Target, Mycobacterial persistence regulator A from Betaproteobacteria (possibly a single domain): MVMIADDSKVVRVKTSRLLTAHRYQVLMAEDGLDAARQIEISAPDVLVTDVDMPGMNGLQLSRQLRDNPRTAHLPIIMVTSDNEQLRADAAAAGVNVVLGKPYPEEQLISHIQQLLRSQAGA

Starting nanobody: DVQLVESGGGLVQAGGSLRLSCAASGFTFSSANMYWGRQAPGKGREWVSGITSRTGSTAYASSVKGRFTISRDNAKNTLYLQMNNLKPEDTALYYCVKSEMVYDPSTGIYLPISYWGQGTQVTVSS

Structure prediction before any mutation:
């Protein structure tokens, strides 16, 4: 189960098609508040979030998840138009992976697989 | 080196109570998020309850909420799980777990790495 949080419908649909092609079940959230609400009901195995979202941005979402014992270990991939300060802010918020746009589709899949393997092989 | 040593398991009749303890060493316990996991025969690992270090917030799996209570004693480096009104389906090997984020310079990512104790067996007879 992989959740996609992004305020762009085009990006949500494109990313969902990629993940579904690799046999992942997909949940979609239209922004950070929607993602937080859905995660409270049922947490995904991995969150793929954009940084720039209205209301609650990706950094705020990540911090909130890390403060909740149920989701404190949820792997988070943050997709962004990348800069050095944002990478530092992402690390401070507890983000596992920062993936710069545009990214090779196989790179996203590889990161998801690596994060899932690390939790299973503990 | 991280060490987690669980104790307090045993055989108990349905409706009974047990208190599990986890003695922790090799890290700054007061700064660590901790949780209890369990594995029943023939099943995968299940998250049972967690407690954060920063806020002391607790959470429980729906199957144990209202019956189990997680707590920590930072002065004694010990994590606890009070289990009340035990049911046969609670029968499992119970693990103390410390989780952390470890930077992997070869990939540039932060990996969630978990350290598990040896486990303590809880058996609930009907």
């Amino acid at each position: 189960m992989v959740m996609i949080a992004d305020d762009s419908k085009v990006v949500r649909v494109k990313t969902s098609r990629l993940l579904t092609a690799h046999r992942y079940q997909v949940l979609m959230a239209e922004d950070g508040l929607d993602a937080a609400r859905q995660i409270e009901i049922s947490a995904p195995d991995v969150l793929v979030t954009d940084v720039d979202m209205p209301g609650m941005n990706g950094l705020q979402l990540s911090r909130q998840l890390r403060d909740n014992p149920r989701t404190a270990h949820l792997p988070i991939i943050m997709v962004t138009s990348d800069n050095e300060q944002l990478r530092a802010d992402a690390a401070a918020a507890g983000v596992n992976v920062v993936l710069g746009k545009p990214y090779p589709e196989e790179q996203l899949i590889s990161h998801i697989q690596q994060l899932l393997r690390s939790q299973a092989g503990a | 080196d991280v060490q987690l040593v669980e104790s307090g398991g045993g055989l108990v009749q349905a409706g009974g109570s047990l208190r599990l303890s986890c003695a922790a060493s090799g890290f700054t316990f007061s700064s660590a998020n901790m949780y209890w996991g369990r594995q029943a025969p023939g099943k995968g690992r299940e998250w049972v309850s967690g407690i954060t270090s920063r806020t002391g917030s607790t959470a429980y799996a729906s199957s144990v909420k209202g019956r189990f209570t997680i707590s920590r004693d930072n002065a004694k480096n010990t994590l606890y799980l009070q289990m009340n009104n035990l049911k046969p389906e609670d029968t499992a090997l119970y693990y103390c777990v410390k989780s952390e984020m470890v930077y992997d310079p070869s990939t540039g990512i932060y990996l969630p790495i978990s350290y598990w104790g040896q486990g303590t067996q809880v058996t609930v007879s009907s």

Numbering is sequential along each chain, not by an antibody scheme. The nanobody's CDR2 sits at the target's D67 and loop residue P69, while CDR3 reaches H73, N96, strand residue V97 and the helix bearing Q114, S118 and Q119. All structures and outcomes here come from computation, not experiment.

## Design 1: S99T and M101R

In the binder's CDR3, S99 rests against the target's H73, and M101 only grazes R66, A72, H73 and N96. What do threonine and arginine do here?

Prediction: The design comes out ahead, and both mutations carry forward. T99 keeps the H73 contact. R101 meets G94 and hydrogen-bonds to the backbone of A91 and V95, which may outweigh its proximity to the positive R66. Neither mutation is tested alone.

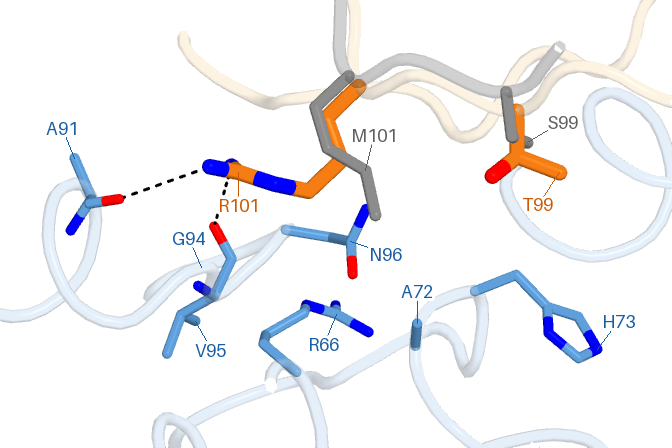
M101R and S99T near target R66, H73, A91, G94 and V95, with old side chains gray, new ones orange and target residues blue. These views use one predicted model apiece and draw its polar contacts as dashes; the description keeps to bonds found in a majority of the models.

## Design 2: P112R

CDR3's P112 lies against the target's L115, S118 and Q119, with backbone hydrogen bonds to the last two. Can arginine take its place?

Prediction: Predicted affinity decreases sharply, and the binder cannot be placed reliably. Proline's compact, rigid ring probably shapes the loop to fit this helix.

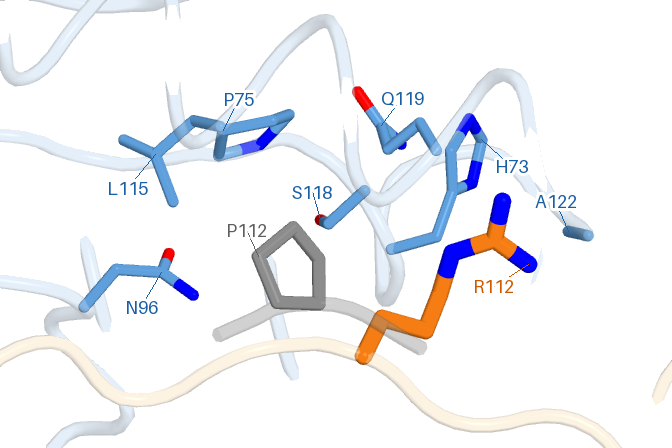
P112R with target L115, S118 and Q119.

## Design 3: R101K and L111G

The binder's R101 bonds to the target backbone, and its L111 leans on Q114 and S118. What follows from lysine at one and glycine at the other?

Prediction: This is a far poorer predicted binder, with no dependable pose. Lysine offers fewer hydrogen-bonding options, while glycine removes a side chain and loosens the loop. Either could be responsible.

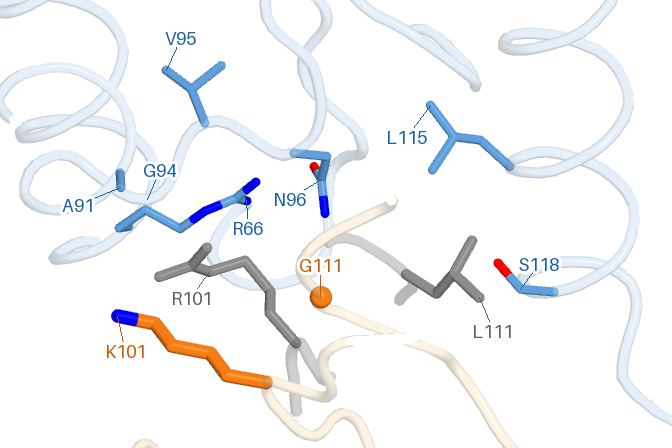
R101K and L111G with target A91, V95, L115 and S118.

## Design 4: T99V and R101K

Lysine again replaces the binder's backbone-bonding R101, and T99, against the target's H73, becomes the similarly shaped valine. How does this pair fare?

Prediction: It falls far behind, again without a trustworthy pose. Suspicion rests on the lysine shared with design 3, though the loss of threonine's hydroxyl may also matter.

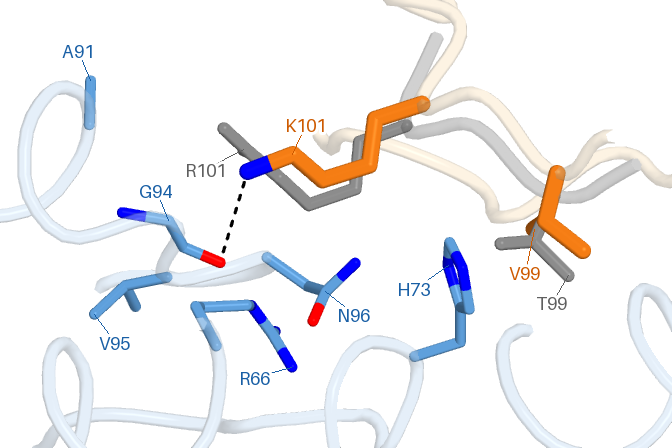
R101K and T99V with target R66, H73, A91 and V95.

## Design 5: T58S

T58 in CDR2 only brushes the target's P69. Does removing its methyl group matter?

Prediction: The design is about level with the best design so far, and is not kept. Serine makes the same faint contact, so the methyl alone seems to add little.

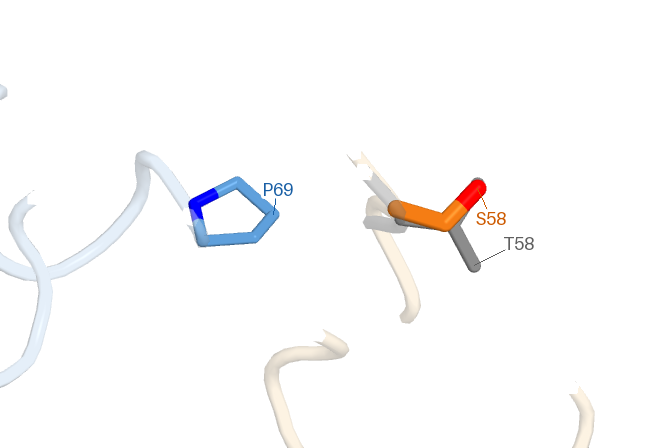
T58S with target P69.

## Design 6: I51P

CDR2's I51 also has little contact with the target's P69. Can it become proline?

Prediction: The mutation is predicted to destabilize the complex severely, leaving the binding geometry uncertain. Proline restricts the backbone and lacks an amide hydrogen, so it may distort the base of CDR2.

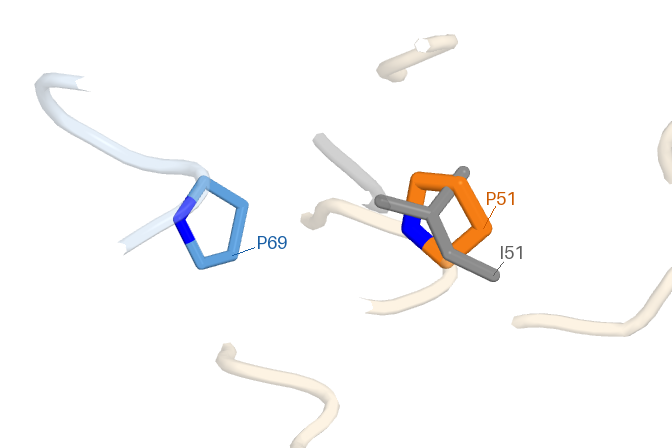
I51P with target P69.

## Design 7: D104E

D104 in CDR3 just reaches the target's Q114. What does a longer acidic side chain bring?

Prediction: Predicted affinity holds steady, and D104 stays. Glutamate forms a hydrogen bond to Q114, but this may merely replace bonds to water.

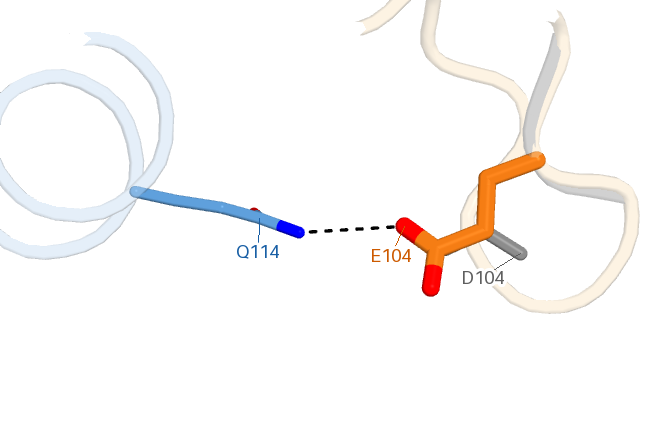
D104E with target Q114.

## Design 8: G50T

G50 in CDR2 makes only glancing contact with the target's P69. What happens when it gains a side chain?

Prediction: The design underperforms heavily in silico. T50 presses against P69 and hydrogen-bonds to its backbone, but the binder's T99 loses H73. The added bulk may shift how the binder sits.

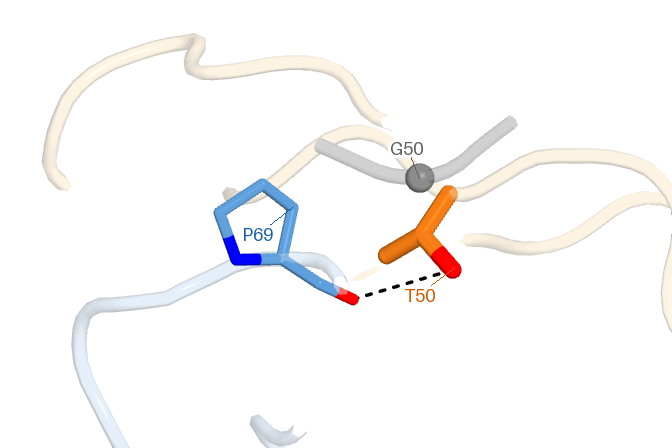
G50T with target P69.

## Design 9: I51V and S114Y

The binder's I51 skims the target's P69, and its CDR3 residue S114 skims Q119 and A122. How do valine and tyrosine compare?

Prediction: The result is roughly a tie, and neither is kept. V51 remains marginal to P69. Y114 contacts H73 and Q119 and hydrogen-bonds to the latter, but the binder's L111 loses S118 and P112 loses Q119. Gains and losses may cancel.

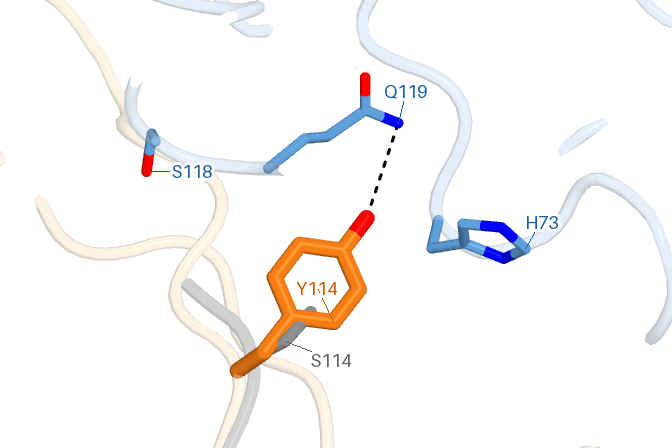
S114Y with target H73, S118 and Q119.

## Design 10: Y110W and S114A

CDR3's Y110 lies against the target's A91 and N96, and its backbone hydrogen-bonds to N96. The binder's S114 is close to Q119 and A122. What do tryptophan and alanine change?

Prediction: The design performs about as before and is set aside. W110 preserves tyrosine's contacts, suggesting that either aromatic fits, and A114 touches Q119. The binder's I109 trades Q114 for H111, while P112 loses its packing against S118.

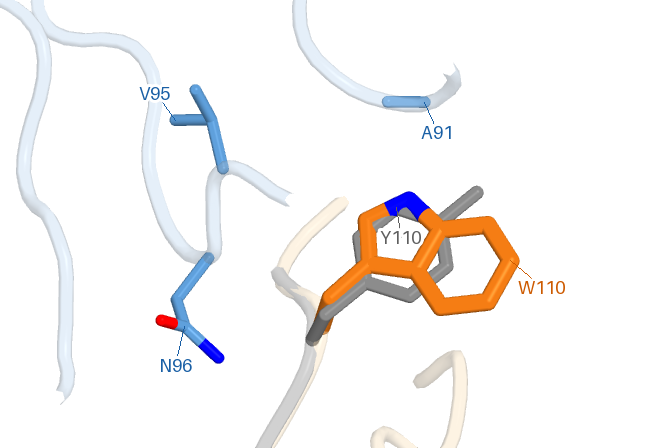
Y110W with target A91, V95 and N96.

## Design 11: T58I

The binder's T58 is still at the fringe of the target's P69. What about a larger, nonpolar residue?

Prediction: Predicted affinity increases, and I58 is kept. Isoleucine itself hardly meets P69, so direct contact does not explain the gain. Elsewhere, the binder's S57 hydrogen-bonds to the D67 backbone and S114 to H73, although R54 nears the like-charged R63. A small repositioning may be involved.

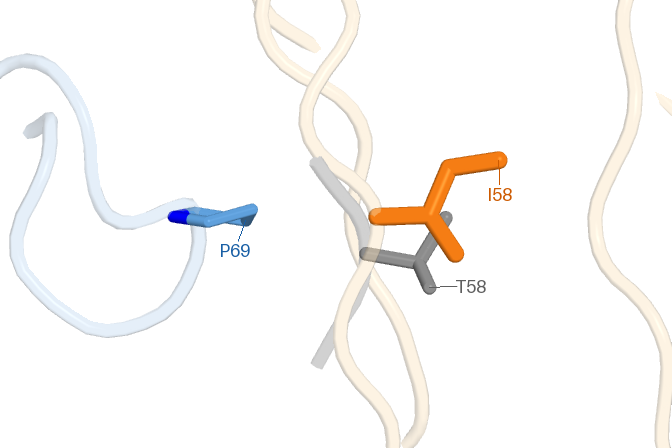
T58I with target P69.

## Design 12: T52V

CDR2's T52 rests on the target's P69. What comes of exchanging its hydroxyl for a methyl?

Prediction: The design outperforms the best design so far in silico and takes its place. V52 contacts both D67 and P69, although the new hydrogen bonds from the binder's S57 and S114 disappear. A fully nonpolar side chain probably suits the proline ring better.

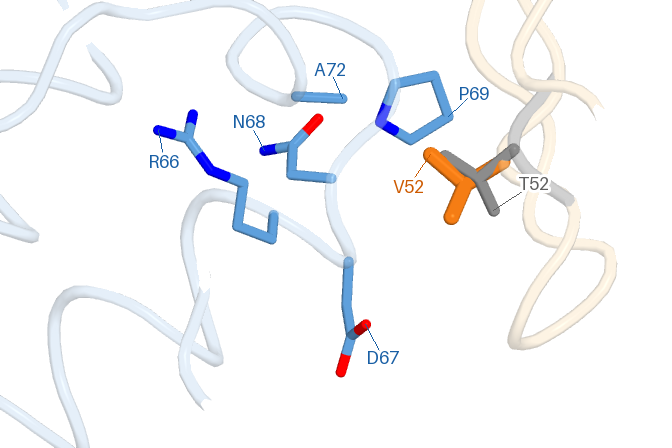
T52V with target R66, D67, N68, P69 and A72.

## Design 13: G50M and Y110W

The binder's G50 sits lightly beside the target's P69, while Y110 engages A91 and N96. How do two larger residues fare?

Prediction: The pair comes out far behind. W110 retains its contacts. M50 meets P69 and the binder's A59 gains R70, but framework W47 loses P69 and L111 loses S118. Since design 10 tolerates W110 and design 8 also enlarges position 50, crowding by methionine is the likelier cause.

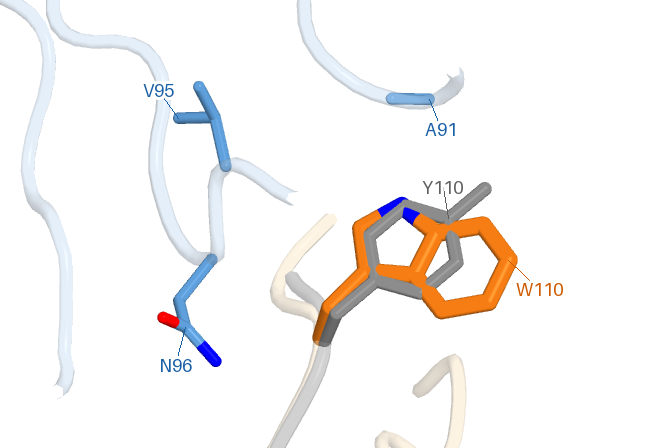
Y110W with target A91, V95 and N96.

## Design 14: S57A and L111F

CDR2's S57 touches the target's P69, and CDR3's L111 touches Q114 and S118. What do alanine and phenylalanine offer?

Prediction: There is no clear change, and neither carries forward. Both keep the old contacts, while the binder's R101 gains packing against R66 and I109 against H111. The helix surface seems to accept either large hydrophobic residue.

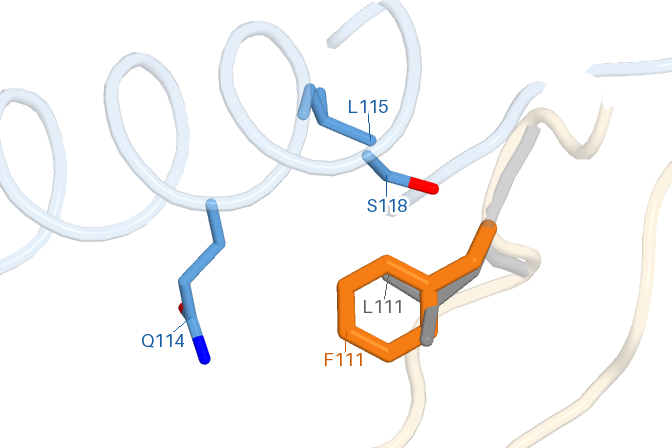
L111F with target Q114, L115 and S118.

## Design 15: Y110M

The binder's Y110 spans the target's A91 and N96. Can flexible methionine do the same job?

Prediction: This is a poorer predicted binder. M110 keeps the packing and backbone hydrogen bonds with N96 but loses A91, and new contacts from the binder's R101 to R66 and T107 to Q114 do not compensate. An aromatic ring, as in tyrosine or tryptophan, probably covers this patch better.

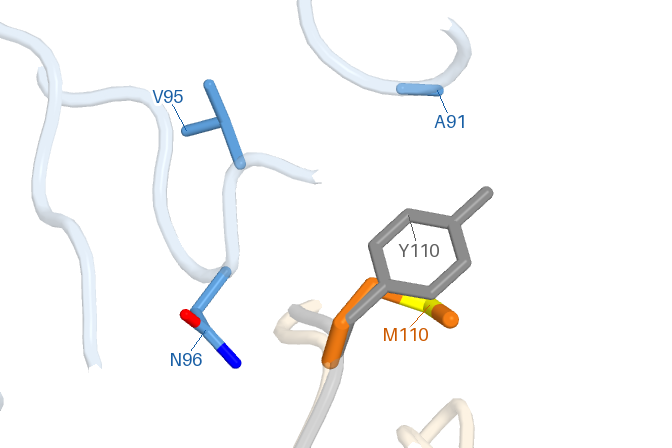
Y110M with target A91, V95 and N96.

## Design 16: S57M and R101H

The binder's S57 rests on the target's P69, and R101 now lies against G94, near the positive R66. What happens with methionine and histidine?

Prediction: The design draws about even and is not adopted. M57 keeps P69. H101 hydrogen-bonds to R66, N96 and the A72 backbone and lies against R66 and H73. The binder's P112 gains H73 and P75, and S114 bonds to H73. Mostly uncharged histidine may offer an alternative fit, but the extra contacts bring no net gain.

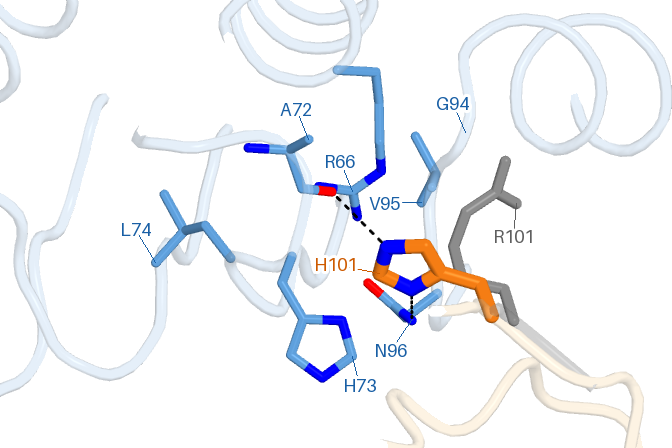
R101H with target R66, A72, H73, G94 and N96.

## The resulting nanobody

Design 12 is the best overall. It carries T52V, T58I, S99T and M101R, comes out far ahead of the start in the prediction, and has a confidently modelled interface.

Its sequence: DVQLVESGGGLVQAGGSLRLSCAASGFTFSSANMYWGRQAPGKGREWVSGIVSRTGSIAYASSVKGRFTISRDNAKNTLYLQMNNLKPEDTALYYCVKTERVYDPSTGIYLPISYWGQGTQVTVSS

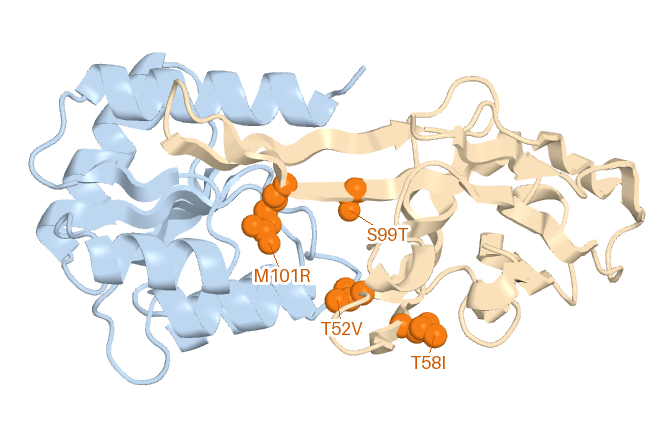
The final complex, with the target pale blue, the binder pale orange and side chains that differ from the start as orange spheres.

## What this target wants

Around the target's D67, P69 and R70, the predictions favor a close fit from the binder's W47, V52, S57 and A59, with R54 forming a salt bridge to D67. Nonpolar, branched residues do well at binder positions 52 and 58, the latter apparently indirectly. Position 57 is permissive, whereas 50 is best left as glycine and 51 should avoid proline.

In CDR3, the predictions favor an aromatic at 110 against the target's A91 and N96, with its backbone bonded to N96. I109, a large hydrophobic residue at 111 and proline at 112 cover the target's V97 and the helix from Q114 to Q119. Arginine at binder position 101, paired with T99, does well, and histidine appears tolerable.

Arginine at 112 and methionine at 110 are disfavored, and lysine at 101, glycine at 111 and valine at 99 appear only in pairs that fare poorly. Added hydrogen bonds alone do not reliably raise predicted affinity, so preserving the fit of both loops seems to matter more.